Minibinder variants against an ImmA/IrrE family metallo-endopeptidase

The target is an ImmA/IrrE family metallo-endopeptidase from Paenibacillaceae.

Target sequence: MNEAASSGVEVLERPFKNLKLKGLYIDKVITINSATTQSLSEKCCTLAEEIGHYHTSVGNILDQADIRNRKQELRARQWAYQRLIPLSAIIQAHQARVKGRYEIAEFLGVTEEFLQASIDRYQQIYEIYTVCDGYLIYFDPLGVVEIF

Starting binder, 65 residues: SRAEIERAAAFVKRTDPQVLRYLQEWRDLYSREETEEVRRRIARTKRRVKRRMRAAYRDFLEAEQ

Modelled complex:
């Protein structure tokens, strides 16, 4: 799902000299680093994180990278996790009988790294487990139990 | 309703450590080499979680009446 189109944010692909930077967001323009080798799933995750910056911050992230570092990145990633991997999507993978971290990531259209990061964040938010829509979701290891 | 289920779940999470103990058993089992015995024990632990949550949900709703 492409949130950028619905938000009026322009998406570009341009090469960066810094290969550790997969993308950036500046003034309603998201630029994906074309110099990195990114699969469709990797680009989707990068795009979601950059859209997260649009939704969770005001101002130029690049100009403030050293000052707004950790907290702003966490807020943008939090938005991206909730957008690409809502708790309901985890339940949907279970209902489709998808098992295994790689297989769940493939089902959701994200990288394994992104999936694990979202699970780790949900564990921080909810601690050990949470209940959603009649299902118990356990985060370490990821598991789902139908309660009702 | 969904709201009642969520209130019950929050209450159980705060007050009933048994669900947590079953989930911790799952975590310990998951760290082991996957054998048929480990898979069976994990499935049993999941069933115990389900039964415990359903029982606690009923107790919570009855106490609210």
């Amino acid at each position: 799902m492409n949130e950028a189109a619905s938000s009026g944010v322009e998406v570009l692909e341009r090469p960066f000299k810094n290969l550790k930077l997969k993308g950036l967001y500046i003034d309603k323009v998201i630029t994906i680093n074309s110099a990195t080798t990114q699969s469709l799933s990797e680009k989707c995750c990068t795009l979601a994180e950059e859209i997260g910056h649009y939704h969770t911050s005001v101002g130029n992230i690049l100009d403030q990278a050293d000052i707004r570092n950790r907290k702003q990145e966490l807020r943008a990633r939090q938005w991206a996790y909730q957008r690409l991997i809502p708790l309901s999507a985890i339940i949907q993978a279970h209902q489709a009988r998808v098992k295994g971290r790689y297989e769940i990531a493939e089902f959701l259209g994200v990288t394994e790294e992104f999936l694990q990061a979202s699970i780790d964040r949900y564990q921080q938010i909810y601690e050990i487990y949470t209940v959603c829509d009649g299902y118990l979701i356990y985060f370490d290891p990821l598991g789902v139990v139908e309660i009702f | 309703s969904r709201a009642e289920i969520e209130r019950a779940a929050a209450f159980v999470k705060r007050t009933d450590p048994q669900v947590l103990r079953y989930l911790q058993e799952w975590r310990d089992l998951y760290s082991r080499e996957e054998t048929e015995e480990v898979r069976r024990r994990i499935a049993r632990t999941k069933r115990r979680v389900k039964r415990r949550m359903r029982a606690a949900y009923r107790d919570f709703l009855e106490a609210e009446q």

All structures described here, and all changes in binding, come from prediction and not from experiment.

Step 1 combines p.Arg2His, p.Arg27Trp and p.Lys46Tyr, and is predicted to bind far worse than the starting design, which remains the incumbent. In the starting binder, Arg2 on helix 1 forms a salt bridge with target Asp133, Arg27 on helix 2 rests against target Pro141, and Lys46 on helix 3 lies against target Val145. The variant cannot be placed reliably on the target, and no single mutation can be blamed.

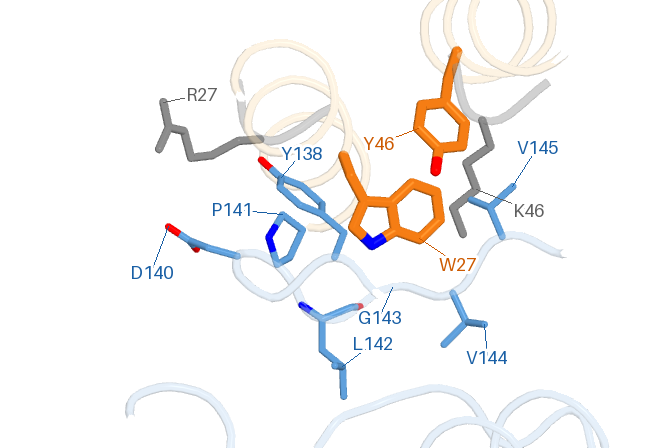
Mutations p.Arg27Trp and p.Lys46Tyr laid onto the incumbent's pose near target Pro141 and Val145, with old side chains gray, new ones orange and target residues blue. Only one of the repeated predictions is pictured each time, with dashes for its possible hydrogen bonds; the text counts only contacts that most of the models share.

Step 2, p.Lys13Ser, is predicted to be severely damaging. From helix 1, the binder's Lys13 hydrogen-bonds to the backbone of target Tyr126 and Tyr129 and lies against Tyr129. With serine, no convincing complex emerges. Serine is probably too short to reach those backbone groups, and it lacks lysine's hydrocarbon stem for packing.

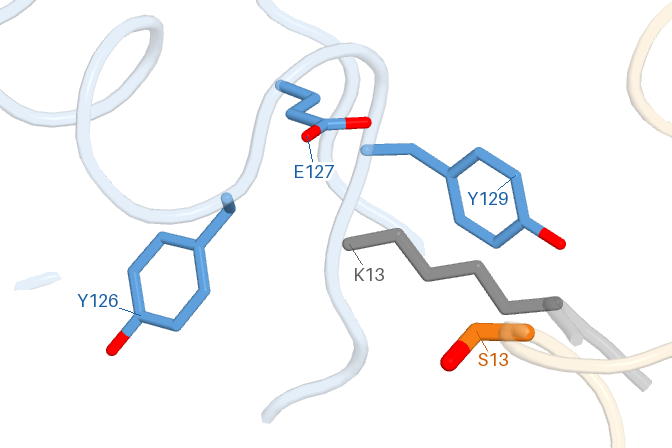
Mutation p.Lys13Ser beside target Tyr126, Glu127 and Tyr129.

In step 3, p.Arg2Lys is predicted to be tolerated, but brings no gain and is not kept. The salt bridge to target Asp133 dwindles to a glancing contact, and binder Leu23 loses its contact with target Leu136. That salt bridge therefore seems to contribute little.

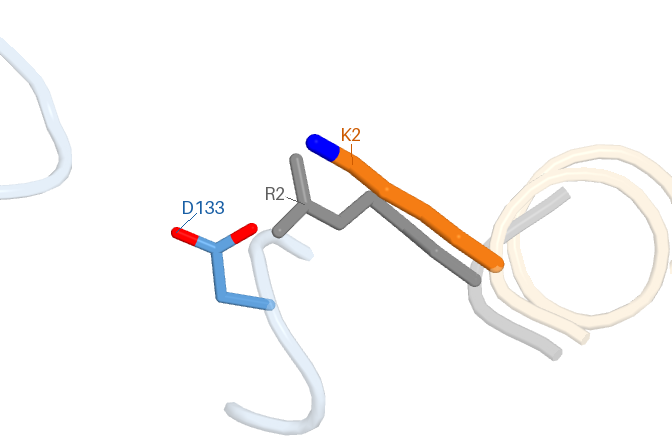
Mutation p.Arg2Lys with target Asp133.

Step 4 makes p.Leu20Arg on helix 2 and ranks about level with the incumbent, which stays. Arginine preserves the leucine's packing against target Ile128 and adds a salt bridge to target Glu127. The new charge pair may only repay the cost of shedding water and ordering a flexible side chain.

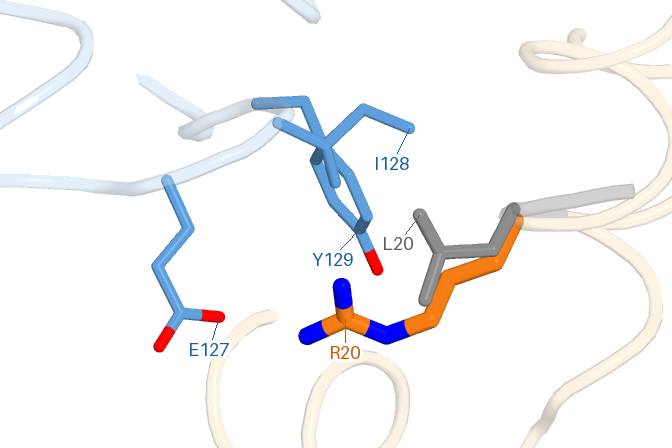
Mutation p.Leu20Arg near target Glu127, Ile128 and Tyr129.

Together, p.Lys13Arg, p.Arg27Ala and p.Arg54Leu in step 5 are predicted to weaken binding greatly. The variant has no dependable placement. Besides altering Lys13 and trimming the side chain that meets target Pro141, it removes binder Arg54, which lies against target Ile147 and hydrogen-bonds to its backbone. A leucine side chain cannot make that bond, though the three effects cannot be separated.

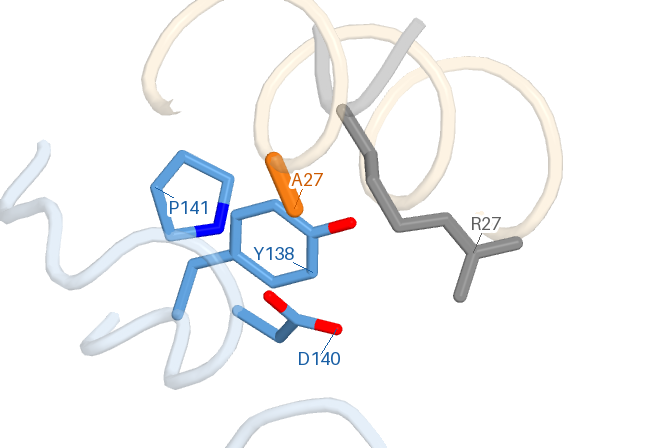
Mutation p.Arg27Ala laid onto the incumbent's pose near target Tyr138, Asp140 and Pro141.

Step 6 introduces p.Ile5Trp on helix 1, which is predicted to strengthen binding and enters the incumbent. Isoleucine only grazes target Val131, whereas tryptophan spreads across target Val131, Cys132, Asp133 and Gly134. Binder Ala9 also gains contact with target Thr130, and binder Arg54 with target Phe148. The broader packing apparently outweighs the loss of the Arg2 salt bridge, of a hydrogen bond from the binder's Leu23 backbone to target Tyr138, and of binder Trp26's contact with target Gly143.

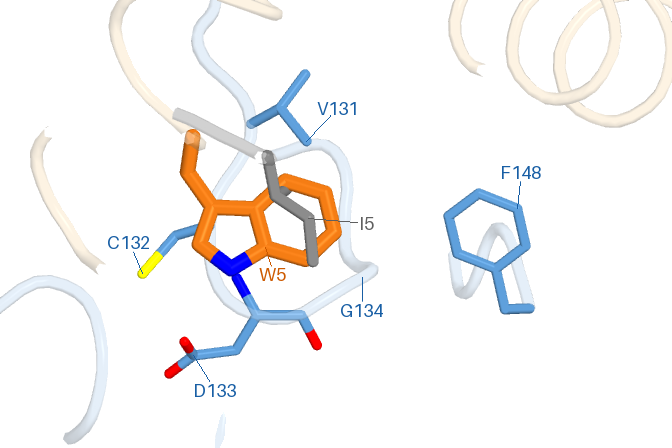
Mutation p.Ile5Trp by target Val131 to Gly134, with the old binder laid onto the new pose.

At the same position, p.Trp5Arg in step 7 ranks far lower, so tryptophan stays. Arginine makes no lasting contact with the target, even though it could in principle pair with target Asp133. Binder Ala9 loses target Thr130, while the Leu23 backbone bond to target Tyr138 returns. The likely cost is that position 5 no longer engages the target at all.

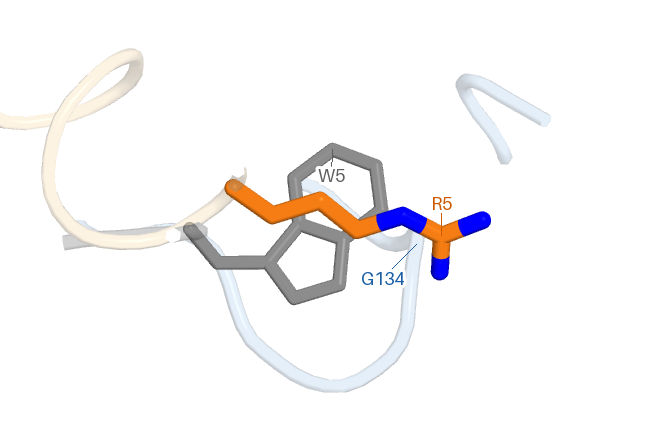
Mutation p.Trp5Arg with target Gly134, the old binder laid onto the new pose.

Step 8, p.Glu6His, is predicted to leave binding about unchanged and is not carried forward. Glu6 on the binder's first helix hydrogen-bonds to target Tyr126, while histidine finds no regular partner. Binder Trp26 regains contact with target Gly143. The hydrogen bond appears dispensable in this setting.

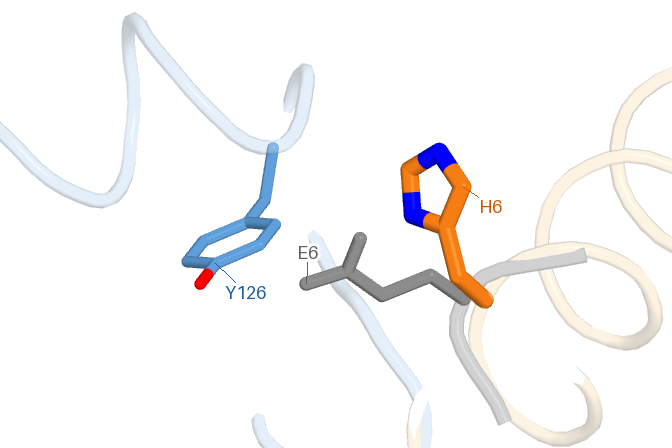
Mutation p.Glu6His with target Tyr126.

Step 9 brings p.Ala9Tyr, p.Val19Trp and p.Tyr57Phe, a set predicted to diminish binding sharply. In the incumbent, Ala9 sits against target Thr130 and Val131, Val19 against target Tyr129, and Tyr57 against target Phe148. How the variant would sit is unresolved. Large rings at two small contact positions may crowd the interface, but neither is tested alone.

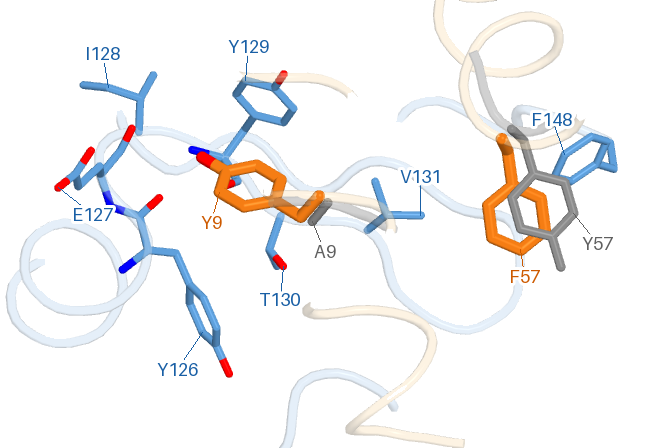
Mutations p.Ala9Tyr and p.Tyr57Phe laid onto the incumbent's pose near target Thr130, Val131 and Phe148.

With p.Arg39Val on helix 3, step 10 is predicted to bind far worse. Binder Arg39 has no consistent contact with the target, yet the variant yields no trustworthy complex, so the contacts do not explain the result. Valine's poor fit to helices or the loss of a charge could act indirectly.

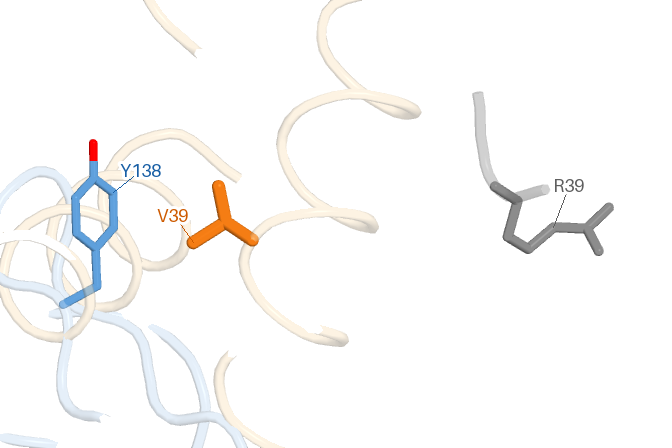
Mutation p.Arg39Val laid onto the incumbent's pose, with target Tyr138.

In step 11, p.Leu20Ala is predicted to be advantageous, and it joins Trp5 in the incumbent. Where leucine presses against target Ile128, alanine only brushes Ile128 and Tyr129. Binder Leu23 and Gln24 now meet Ile128 instead, and binder Lys46 gains contact with target Val145, although Arg27 loses target Pro141. Since the longer leucine and arginine rank alike here, a small side chain may help by letting its neighbors settle onto the target.

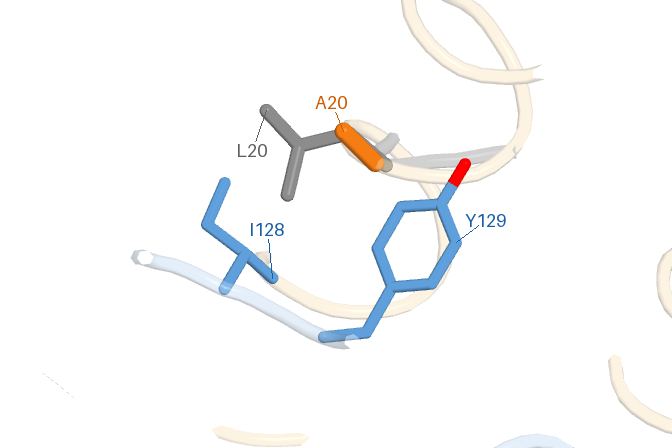
Mutation p.Leu20Ala beside target Ile128 and Tyr129.

Step 12 groups p.Trp5Glu, p.Ala8Phe and p.Trp26Leu. The combination is predicted to boost binding, and all three are carried forward. Glu5 covers less of the target than tryptophan, but keeps contact with Cys132 and hydrogen-bonds to the backbone of Asp133, despite lying near that residue's negative charge. Phe8 reaches target Val131 from a previously unengaged position. Leu26 retains the old contact with target Tyr138 but not with Val145, which binder Val49 now meets.

Elsewhere, the binder's Lys13 backbone gains a hydrogen bond to target Tyr129 and Arg27 returns to target Pro141, while binder Gln24, Lys50 and Arg54 lose contact with target Ile128, Val145 and Phe148, respectively. Phe8 may take over some of the hydrophobic role of Trp5, but the credit belongs to the set.

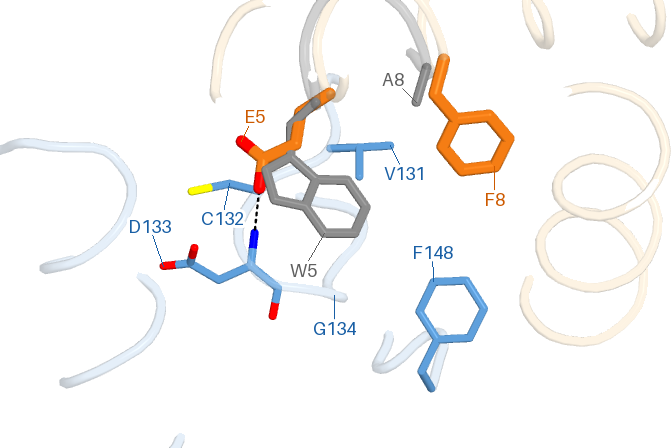
Mutations p.Trp5Glu and p.Ala8Phe near target Val131 to Gly134 and Phe148.

Step 13, with p.Val12Asn, p.Leu23Tyr and p.Tyr57Ile, ranks far lower than the new incumbent. Binder Val12 only skims target Tyr129, whereas Asn12 hydrogen-bonds to target Thr130 and the Val131 backbone. Tyr23 keeps target Ile128 and Tyr138 but trades Tyr129 and Leu136 for Asp140. Ile57 still meets target Phe148. Binder Arg2 loses the hydrogen bonds it makes in the incumbent to target Tyr126, Thr130 and Val131. The new polar contacts may be a poor exchange for those bonds and for leucine's hydrophobic fit.

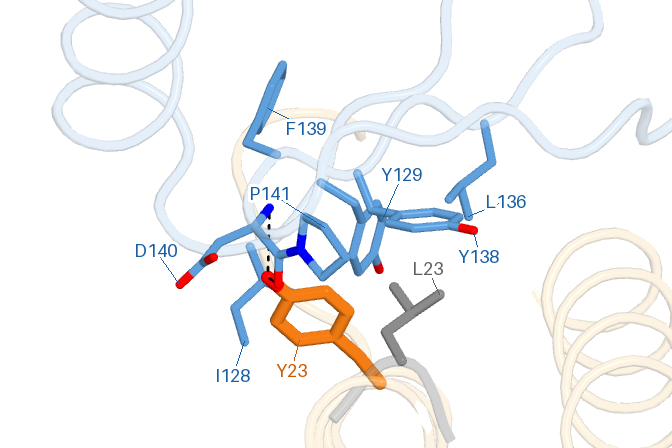
Mutation p.Leu23Tyr among target Ile128, Tyr129, Leu136, Tyr138 and Asp140.

The p.Arg27His mutation of step 14 is predicted to be neutral, and the incumbent stands. Binder Arg27 lies against target Asp140 and Pro141 and forms a salt bridge with Asp140, while histidine makes only faint contact with either. These interactions with the target loop seem to matter little.

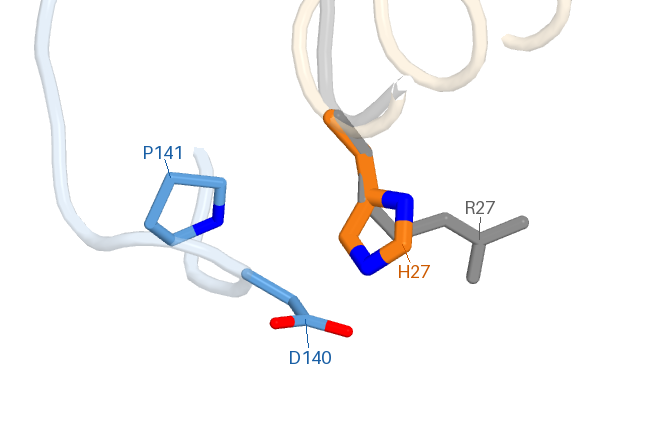
Mutation p.Arg27His beside target Asp140 and Pro141.

In step 15, p.Ala20Ser, p.Arg27Glu and p.Lys46Ile are together predicted to be highly damaging. No reliable arrangement of the complex is found. In the incumbent's geometry, the mutations would put a hydroxyl near target Ile128, a negative charge near target Asp140, and a branched side chain where lysine meets target Val145. This step alone cannot tell which matters.

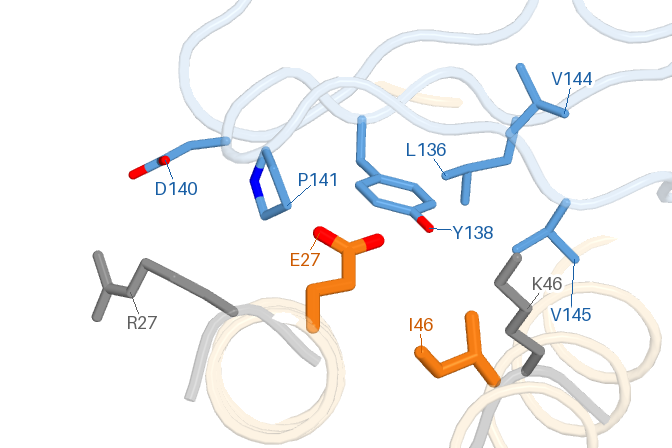
Mutations p.Arg27Glu and p.Lys46Ile laid onto the incumbent's pose near target Asp140, Pro141 and Val145.

Step 16 applies p.Lys13Trp, p.Arg27Asn and p.Tyr57Phe, and is predicted to bind far worse. None of the new residues holds a contact, whereas their predecessors engage the target at Tyr126 and Tyr129, at Asp140 and Pro141, and at Phe148. Step 2 makes the loss of Lys13 a plausible cause, although the other mutations may contribute.

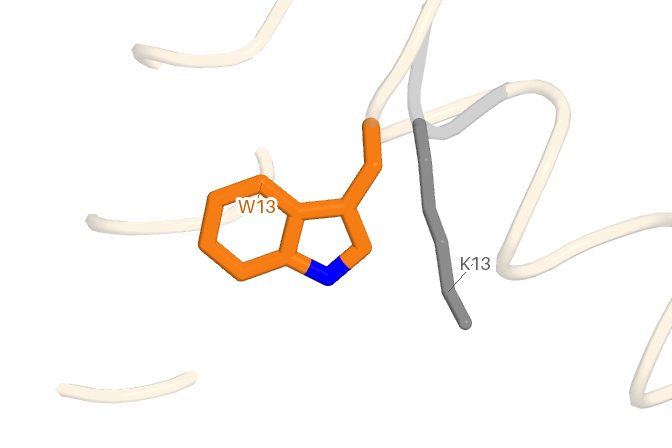
Mutation p.Lys13Trp with the old binder laid onto the new pose and no target residue close enough to draw.

Step 17 makes p.Val12Phe, p.Val19Leu and p.Val49Leu, which are predicted to weaken binding markedly. Phe12 makes fuller contact with target Tyr129, and Leu19 keeps Tyr129 while adding target Leu136. Leu49 leaves target Val145 and scarcely reaches Leu136. Binder Arg2 and Glu5 gain contacts, but binder Leu23, Arg27 and Tyr30 lose their packing against target Leu136, Asp140 and Tyr138, respectively. The extra bulk may displace helix 2.

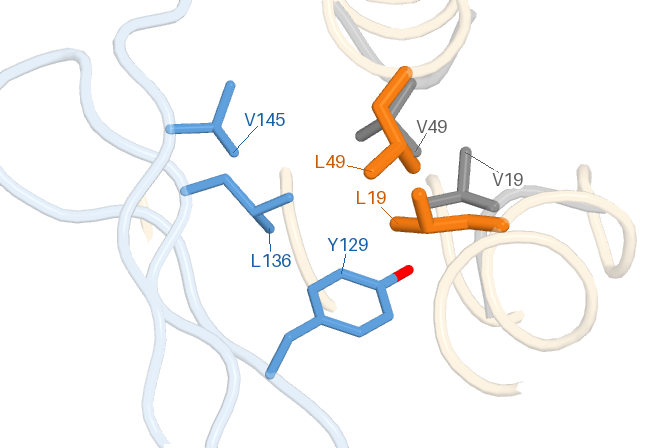
Mutations p.Val19Leu and p.Val49Leu near target Tyr129, Leu136 and Val145.

On its own in step 18, p.Arg27Glu is predicted to be tolerated, without displacing the incumbent. Glutamate still rests against target Pro141, but the salt bridge to target Asp140 gives way to neighboring like charges. The binder's Lys13 backbone also loses its bond to target Tyr129. Since charge reversal costs so little, the drop in step 15 probably involves p.Ala20Ser, p.Lys46Ile or an effect of the combination.

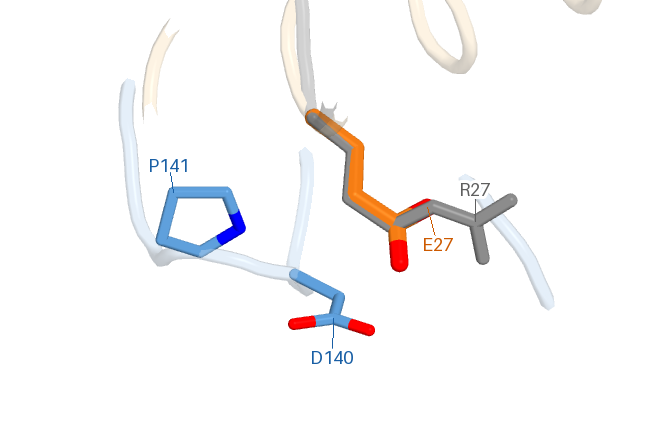
Mutation p.Arg27Glu beside target Asp140 and Pro141.

The best design overall is the one from step 12. It differs from the start by p.Ile5Glu, p.Ala8Phe, p.Leu20Ala and p.Trp26Leu, ranks far higher, and has a confidently predicted interface.

Final sequence: SRAEEERFAAFVKRTDPQVARYLQELRDLYSREETEEVRRRIARTKRRVKRRMRAAYRDFLEAEQ

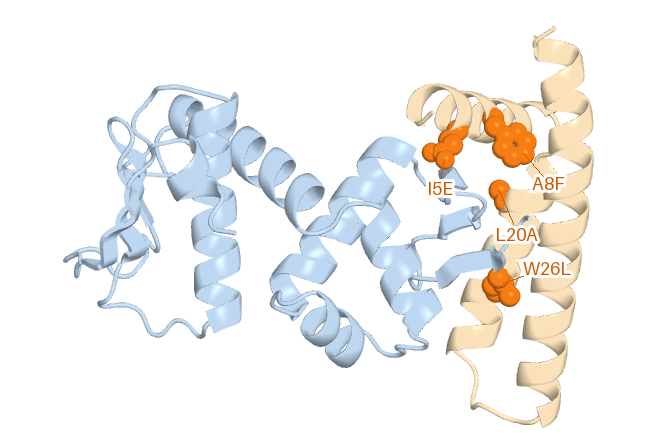
The whole final complex, with the target pale blue, the binder pale orange and side chains that differ from the start as orange spheres.

Against this target, the predictions favor a binder that combines close hydrophobic packing with hydrogen bonds to the target's backbone. Lys13 has the clearest individual support, as a long donor reaching the backbone of target Tyr126 and Tyr129. Helix 1 should also cover target Val131 to Asp133, with Trp5 or, as in the best design, with Glu5 and Phe8. Position 20 does best with a small alanine.

The rest of the modelled interface is supported mainly by its contacts. Binder Val19, Leu23, Leu26, Tyr30 and Met53 supply nonpolar surface for the patch formed by target Ile128, Tyr129, Leu136 and Tyr138. Binder Lys46, Val49, Lys50, Arg54 and Tyr57 line target Val145, Ile147 and Phe148, with Arg54 bonding to the backbone.

The predictions give little reward for salt bridges from binder positions 2, 20 or 27. They argue against replacing Lys13, putting arginine at position 5 or valine at position 39, and, on the evidence of combined mutations only, adding bulk at binder positions 9, 12, 19, 23 and 49.